# Reshaping a nanobody against an acyl carrier protein

Our target is an acyl carrier protein from Paenibacillus, possibly one domain of a larger protein. The site is mostly helical, with hydrophobic side chains among charged ones and a short stretch of loop.

Target sequence: MNQNNLSQDINIIRELISSLSEPSRSIDSITTELAIENDLGIDSLQFIRFILEAEERLNRNIFNVENIAEIVTVGDIFELIQK

Starting nanobody: QVQLVESGGGSVQAGGSLRLSCAASGYTFRFLIAGWFRQAPGKEREGVAALIVEDGATYYADSVKGRFTVSLDNAKNTVYLQMNSLKPEDTALYYCAAHVREYDDDGDLVSSSYWGQGTQVTVSA

Predicted starting complex, target first:
């Protein structure tokens, strides 16, 4: 039985955001209120990279065109993965 | 399931052009997002260009704006990257990646992400 728990998935998301942030941030500093672009400096192209890498690492198909357009903060991403 | 295969890489002198292709194969799918990414030796992977199919929006890294163009031929299920005015700094392994709409095993329509294996581009001074 292979189960990724929610804590593991959240940590994968934090790792990706940490590596993509400009300037870079530690994983522990990635909090839910931070805005993807305005606080973390992740532009649209880097965010598309995030989406593609996240789905592969999580082995989950969680993003679509509609919900991608509504993501503003880290918390918005965590809401999607908790479903 | 979808498989992405890149082609069109190679060696070229600075100032030259190359066109990369990313042929997608599979049963009953369509592109939602298509993108090109690259990784040079000793550097982190970076985004190069992406296209959102629904509205035709394109995005480019600042280092390639005005020189590279991403496009999609839906009839051929092929994503292209036209690379003009190439510089030695463009030397890298280029990957395509795509987010597609397809049917799962239950016959439900889902979105899925796929990556190619990469094609090498080498630009000599």
């Amino acid at each position: 039985m292979n189960q990724n728990n929610l804590s593991q998935d959240i940590n994968i998301i934090r790792e990706l955001i940490s590596s993509l942030s400009e300037p870079s941030r530690s994983i522990d500093s990635i909090t839910t209120e931070l805005a993807i672009e305005n606080d973390l400096g992740i532009d649209s192209l880097q965010f598309i990279r995030f989406i593609l890498e996240a789905e592969e690492r999580l082995n989950r198909n969680i993003f679509n065109v509609e919900n991608i357009a509504e993501i503003v903060t880290v918390g918005d991403i965590f809401e999607l993965i908790q479903k | 399931q979808v498989q992405l295969v890149e082609s069109g890489g190679g060696s070229v002198q600075a100032g030259g052009s190359l066109r990369l292709s990313c042929a997608a194969s599979g049963y009953t799918f369509r592109f939602l997002i298509a993108g090109w990414f690259r990784q040079a030796p000793g550097k982190e992977r970076e985004g190069v260009a992406a296209l959102i199919v629904e509205d035709g929006a394109t995005y480019y890294a600042d280092s390639v704006k005005g020189r590279f163009t991403v496009s999609l031929d839906n009839a051929k299920n092929t994503v292209y990257l036209q690379m003009n005015s190439l510089k030695p700094e463009d030397t890298a392994l280029y990957y395509c990646a795509a987010h597609v709409r397809e049917y799962d095993d239950d016959g439900d329509l889902v979105s899925s992400s796929y990556w190619g294996q990469g094609t090498q581009v080498t630009v000599s001074a």

Numbering runs sequentially along each chain, without an antibody scheme. Every structure and outcome here is computed, and none is measured by experiment.

At the start, the nanobody's I33, A50 and Y59 gather around target I48, while its framework F37 and W115 meet target L52. Its CDR3 hydrogen-bonds to target E55, N61 and F63. Each mutant is made from the best design so far, which we call the current lead.

## L to M at position 32, S to T at position 111, S to L at position 113

After these swaps, the predicted interface is far less stable. In the lead, L32 in CDR1 rests on target V65, while in CDR3, S111 grazes the target loop and S113 hydrogen-bonds to target E55. Leucine cannot make that side-chain bond, but the mutant has no reliable pose to test this explanation.

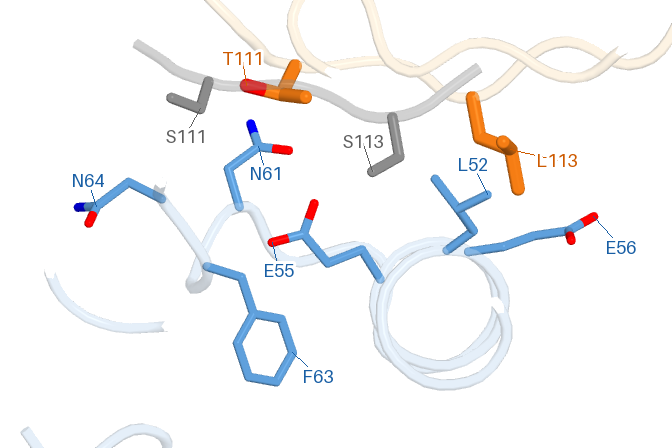
S to L at position 113 and S to T at position 111 near target L52, E55 and F63, with old side chains gray, new ones orange and target residues blue. Here and below, any dashes link polar atoms that lie close in one sampled model; only those that persist from model to model count as bonds in the text.

## A to R at position 50, H to E at position 99

This mutant is predicted to bind far less tightly than the lead, and its placement is uncertain. Before, A50 in CDR2 touches target I48, and H99 in CDR3 both packs against target F63 and bonds to its backbone. Charges may be unwelcome beside these hydrophobic residues.

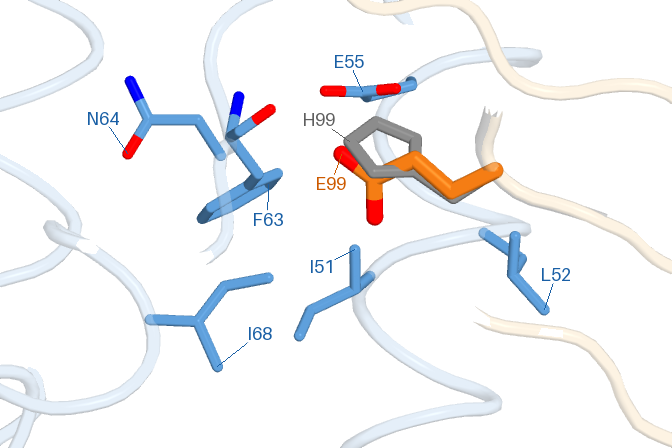
H to E at position 99, laid onto the earlier design's pose, near target I51, E55 and F63.

## A to M at position 98, S to H at position 113

Built from the lead, this one is modelled as a much weaker binder. A98 in CDR3 only brushes target L52, and S113 bonds to target E55. Both side chains grow, so crowding is possible, though no dependable structure shows it.

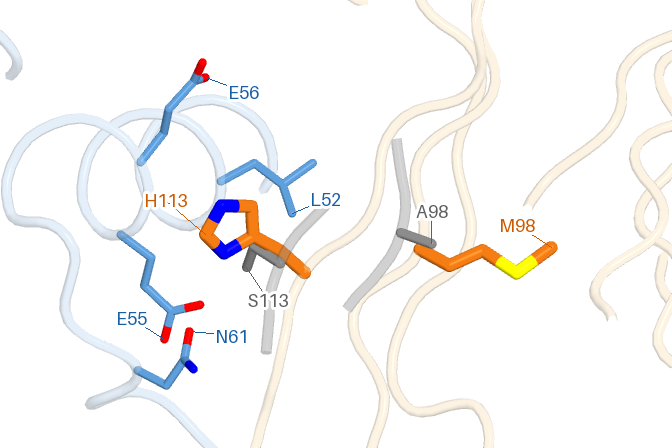
S to H at position 113 and A to M at position 98, near target L52 and E55.

## L to R at position 32, I to F at position 33, S to E at position 112

So here's the deal: we expect much worse binding. The original residues meet target V65, I48 and N61, respectively. Added charge or bulk could disturb those contacts, but without a settled pose we cannot say which.

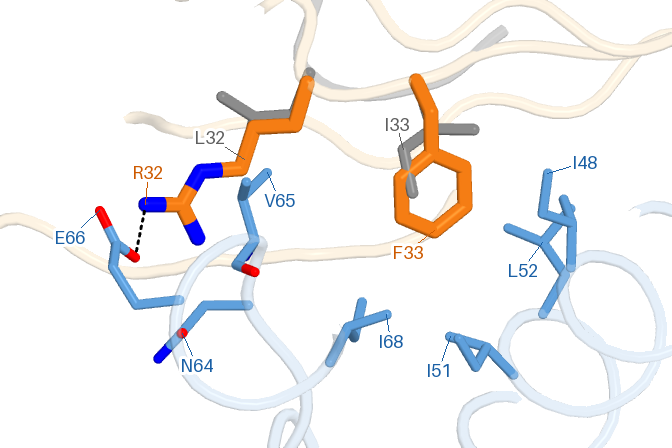
I to F at position 33 and L to R at position 32, near target I48, V65 and I68.

## R to V at position 101, S to T at position 111

After this pair, predicted affinity is lower. T111 gains a hydrogen bond to the target's F63 backbone and leans on N64, while valine loses R101's faint contact with target E66. Removing a positive charge near that glutamate may matter, or threonine may fit poorly despite its contacts.

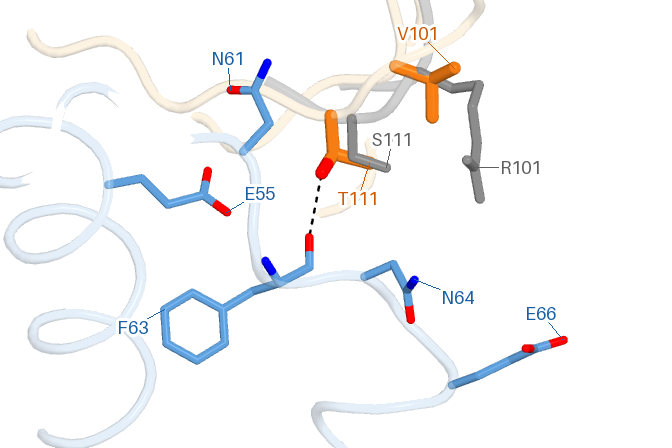
S to T at position 111 and R to V at position 101, near target F63, N64 and E66.

## A to M at position 98, S to H at position 111

The modelled interface is less stable here. M98 only skims target L52, as alanine does. H111 adds a backbone hydrogen bond to target N61 and packing against N64, so the contacts do not explain the decline.

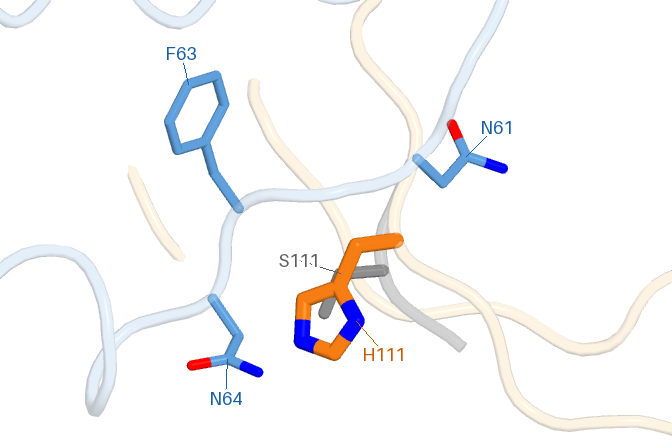
S to H at position 111, near target N61, F63 and N64.

## L to R at position 32, S to H at position 112, S to T at position 113

This trio is expected to bind far less tightly. The lead's contacts with target V65, N61 and E55 are all at stake, and no convincing pose emerges. Threonine keeps a hydroxyl at 113, but we cannot separate its effect from the others.

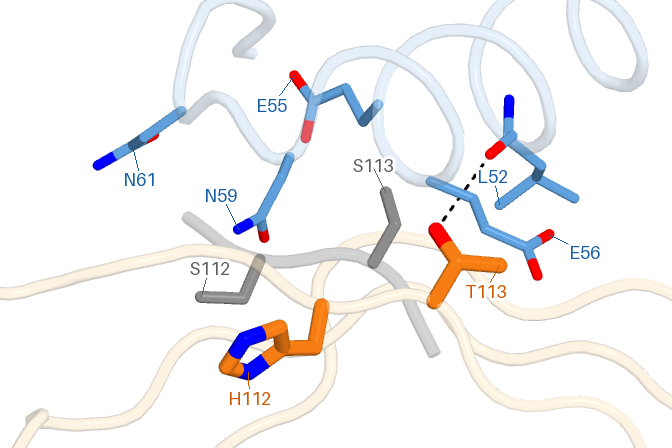
S to T at position 113 and S to H at position 112, near target E55, E56 and N61.

## S to T at position 111, S to A at position 113

Next to the lead, this is a much weaker predicted binder, with no trustworthy placement. Alanine removes the hydroxyl that bonds to target E55. That is a plausible cost, although the added bulk at 111 may contribute.

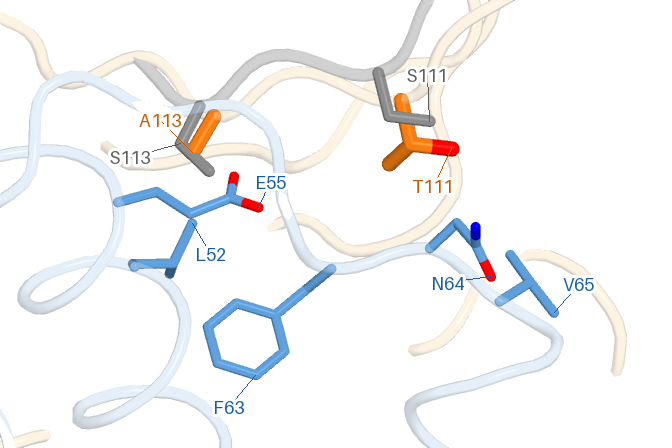
S to A at position 113 and S to T at position 111, near target E55, F63 and N64.

## A to V at position 98, S to T at position 111

Here the prediction is worse binding. V98 still hardly reaches target L52, and T111 now presses on target N64. Once again, closer contact from position 111 comes with a poorer result.

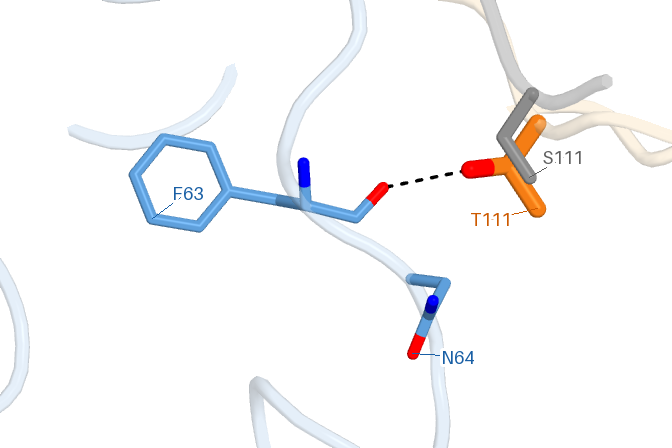
S to T at position 111, near target F63 and N64.

## I to Y at position 33, V to I at position 110, S to G at position 111

After these swaps, computed affinity is higher, and all three carry forward into the current lead. Y33 keeps target I48 and also reaches I68, suggesting that its ring suits this hydrophobic patch. I110 meets target N61, where valine has no stable contact, and G111 stays only lightly engaged.

Elsewhere, binder A97 gains target L52 and binder H99 gains target I51, while binder Y59 loses target I48. No single swap can claim the credit.

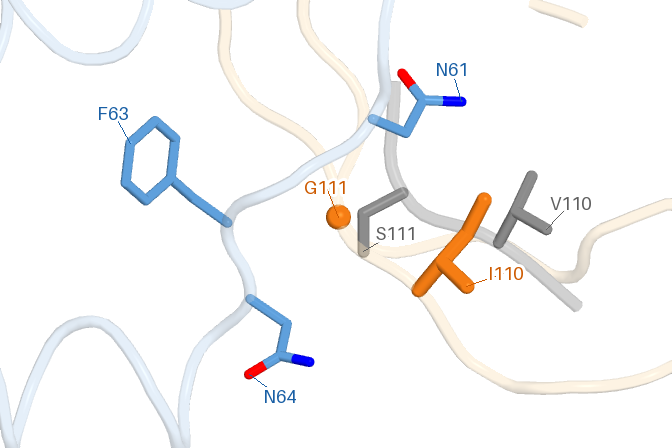
S to G at position 111 and V to I at position 110, near target N61, F63 and N64.

## L to I at position 32

The interface is predicted to be more stable, so I32 joins the lead. Both side chains rest on target V65. Isoleucine branches closer to the backbone and may fit better, although the contacts show no difference.

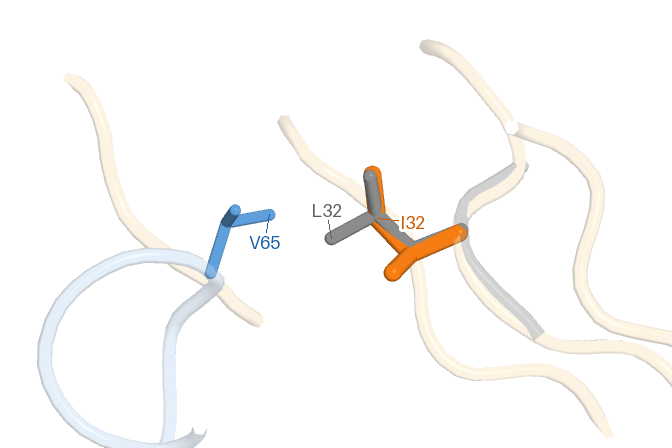
L to I at position 32, beside target V65.

## I to L at position 32, G to D at position 111

This mutant binds less tightly in the model. L32 still meets target V65, but undoes the previous gain. D111 touches target N64 and bonds to the V65 backbone, while bringing its negative charge close to target E66, which probably repels it.

Binder S112 gains a bond to target N61, but binder H99 loses target I51, and S113 loses its packing against target L52 and its backbone bond to E55.

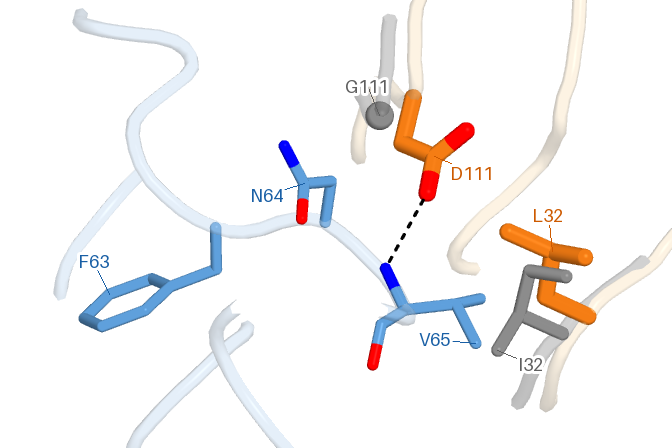
G to D at position 111 and I to L at position 32, near target F63, N64 and V65.

## H to F at position 99, G to L at position 111

Made from the current lead, this is a far weaker binder by prediction, and its pose is unresolved. Phenylalanine cannot reproduce histidine's hydrogen bond to the target's F63 backbone. Leucine also adds bulk where glycine just grazes the target loop. Either could hurt.

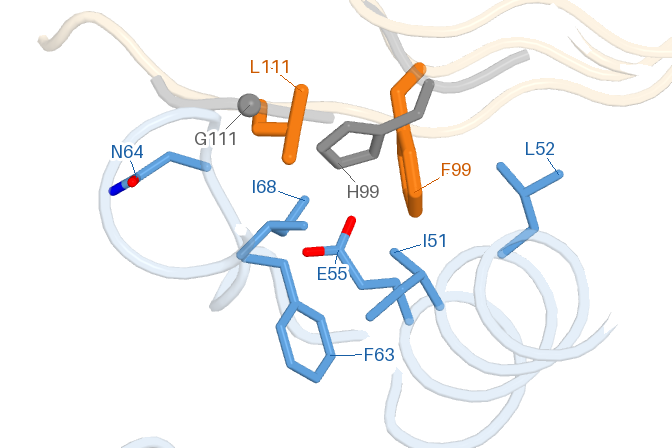
H to F at position 99 and G to L at position 111, near target I51, F63 and N64.

## Y to R at position 59, S to A at position 113

The story with this pair is much worse predicted binding. In the lead, Y59 in CDR2 covers target S44 and L45, and S113 holds target L52 and E55. Losing the ring or the serine hydroxyl could be responsible, but we have no reliable structure to inspect.

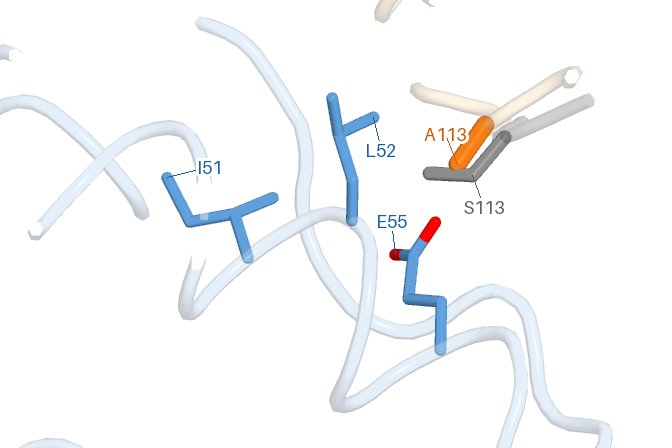
S to A at position 113, near target I51, L52 and E55.

## G to Q at position 111

After this lone swap, expected affinity is far lower. Glutamine gains packing against target N64 and a bond to the V65 backbone. Meanwhile, binder H99 loses its packing against target I51 and F63, and binder Y33 trades target I68 for L52. The local gain seems to cost more valuable contacts nearby.

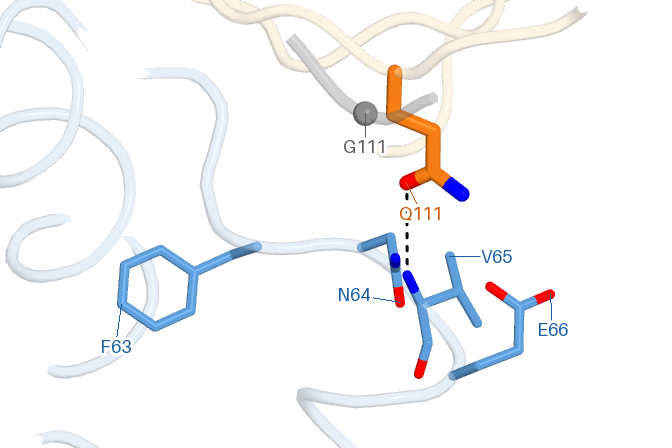
G to Q at position 111, near target F63, N64 and V65.

## G to T at position 111

With threonine, the computed interface is far less stable. T111 settles against target N64, while binder S113 loses target L52 and its backbone bond to target E55. Even a modest side chain here appears to disturb how CDR3 sits, perhaps because the loop needs glycine's small size or flexibility.

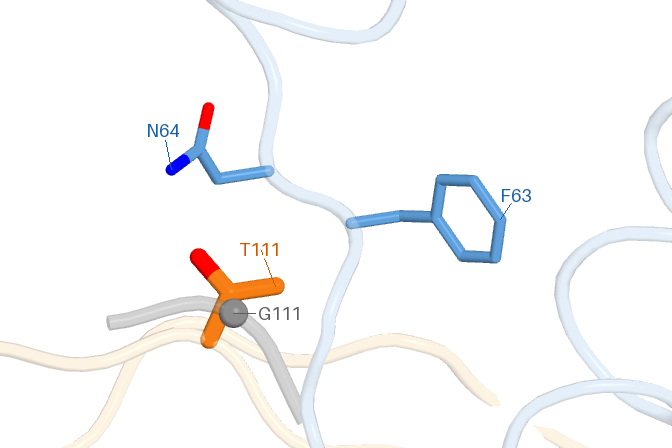
G to T at position 111, near target F63 and N64.

## Y to S at position 33, Y to E at position 59, S to R at position 112

We expect this mutant to bind far less tightly, and it cannot be placed with confidence. It removes the rings covering target I48, I68, S44 and L45, and puts a long, charged side chain where S112 brushes target E55 and N61. Lost packing is a reasonable suspect.

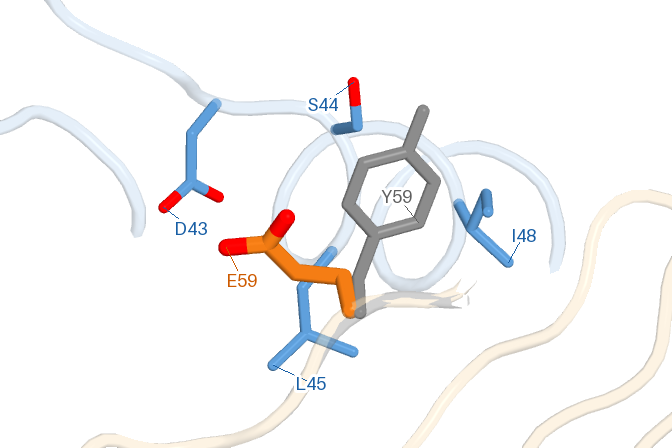
Y to E at position 59, laid onto the earlier design's pose, near target D43, S44 and L45.

## T to D at position 28, I to N at position 52

Compared with the lead, this is the stronger predicted binder, and both swaps are kept. Position 28 in CDR1 has no lasting target contact before or after. In CDR2, N52 gives up isoleucine's contact with target I48, and binder Y59 regains that residue. Asparagine may make room for the tyrosine, but neither swap is tested alone.

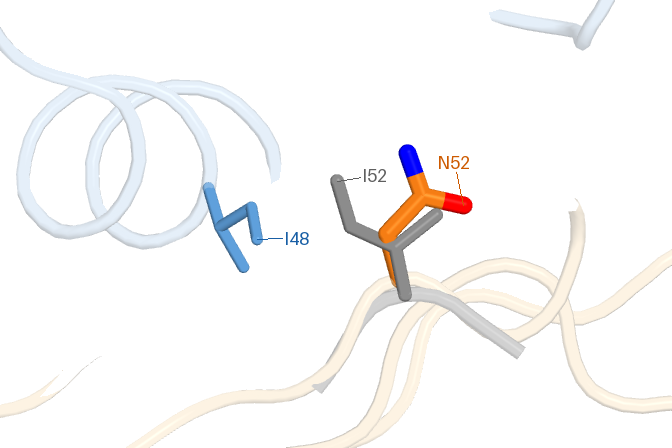
I to N at position 52, near target I48.

## H to F at position 99

After this swap, modelled affinity is far lower. Phenylalanine keeps target I51 and F63 and adds N64 and I68, but loses histidine's hydrogen bonds to target E55 and the F63 backbone. Extra packing apparently cannot replace those polar contacts.

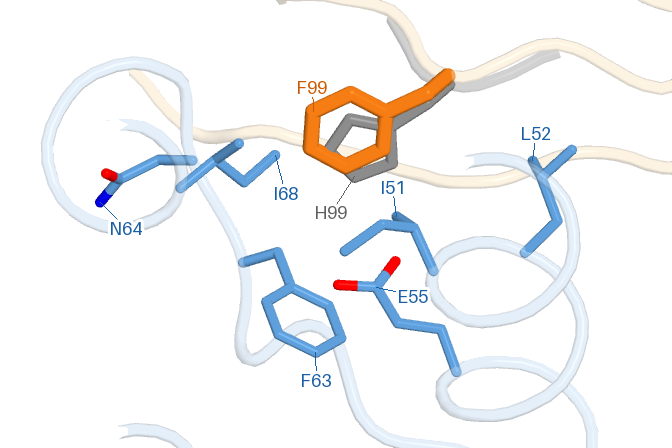
H to F at position 99, near target I51, E55, F63 and I68.

## What this target wants from a binder

The best design overall carries D28, I32, Y33, N52, I110 and G111. It is predicted to bind far better than the start, with a confidently modelled interface.

Final sequence: QVQLVESGGGSVQAGGSLRLSCAASGYDFRFIYAGWFRQAPGKEREGVAALNVEDGATYYADSVKGRFTVSLDNAKNTVYLQMNSLKPEDTALYYCAAHVREYDDDGDLIGSSYWGQGTQVTVSA

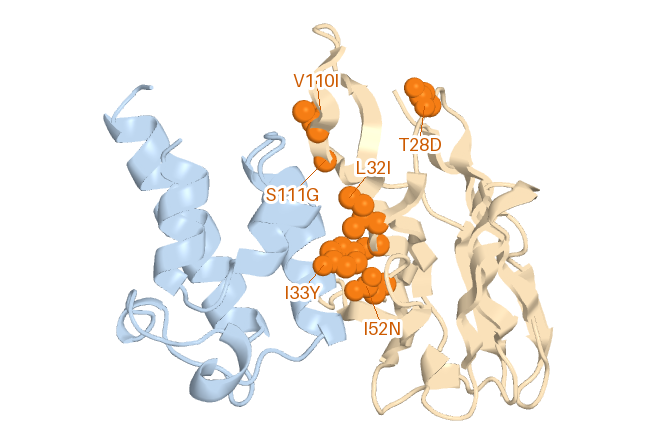
The final complex, with the target pale blue, the binder pale orange and side chains that differ from the start as orange spheres.

The predictions favor hydrophobic and aromatic cover for the target's helices: binder I32 on target V65, Y33 across target I48 and I68, and Y59 over target S44, L45 and I48, with a small A50 alongside. Binder F37, A97 and W115 surround target L52, and binder R45 forms salt bridges with target E53 and E56, though these four positions are never varied.

In CDR3, they favor well-placed polar groups. H99 combines packing with hydrogen bonds to target E55 and the F63 backbone, and R101 pairs with target E66. S113 also bonds to target E55, and every mutant replacing it fares far worse, although always with other swaps present. At 111, glycine is preferred.

They argue against bulk at 111, a purely hydrophobic ring at 99 and, more tentatively, new charges beside the hydrophobic patch. Judge each new contact by what it costs the rest of the interface.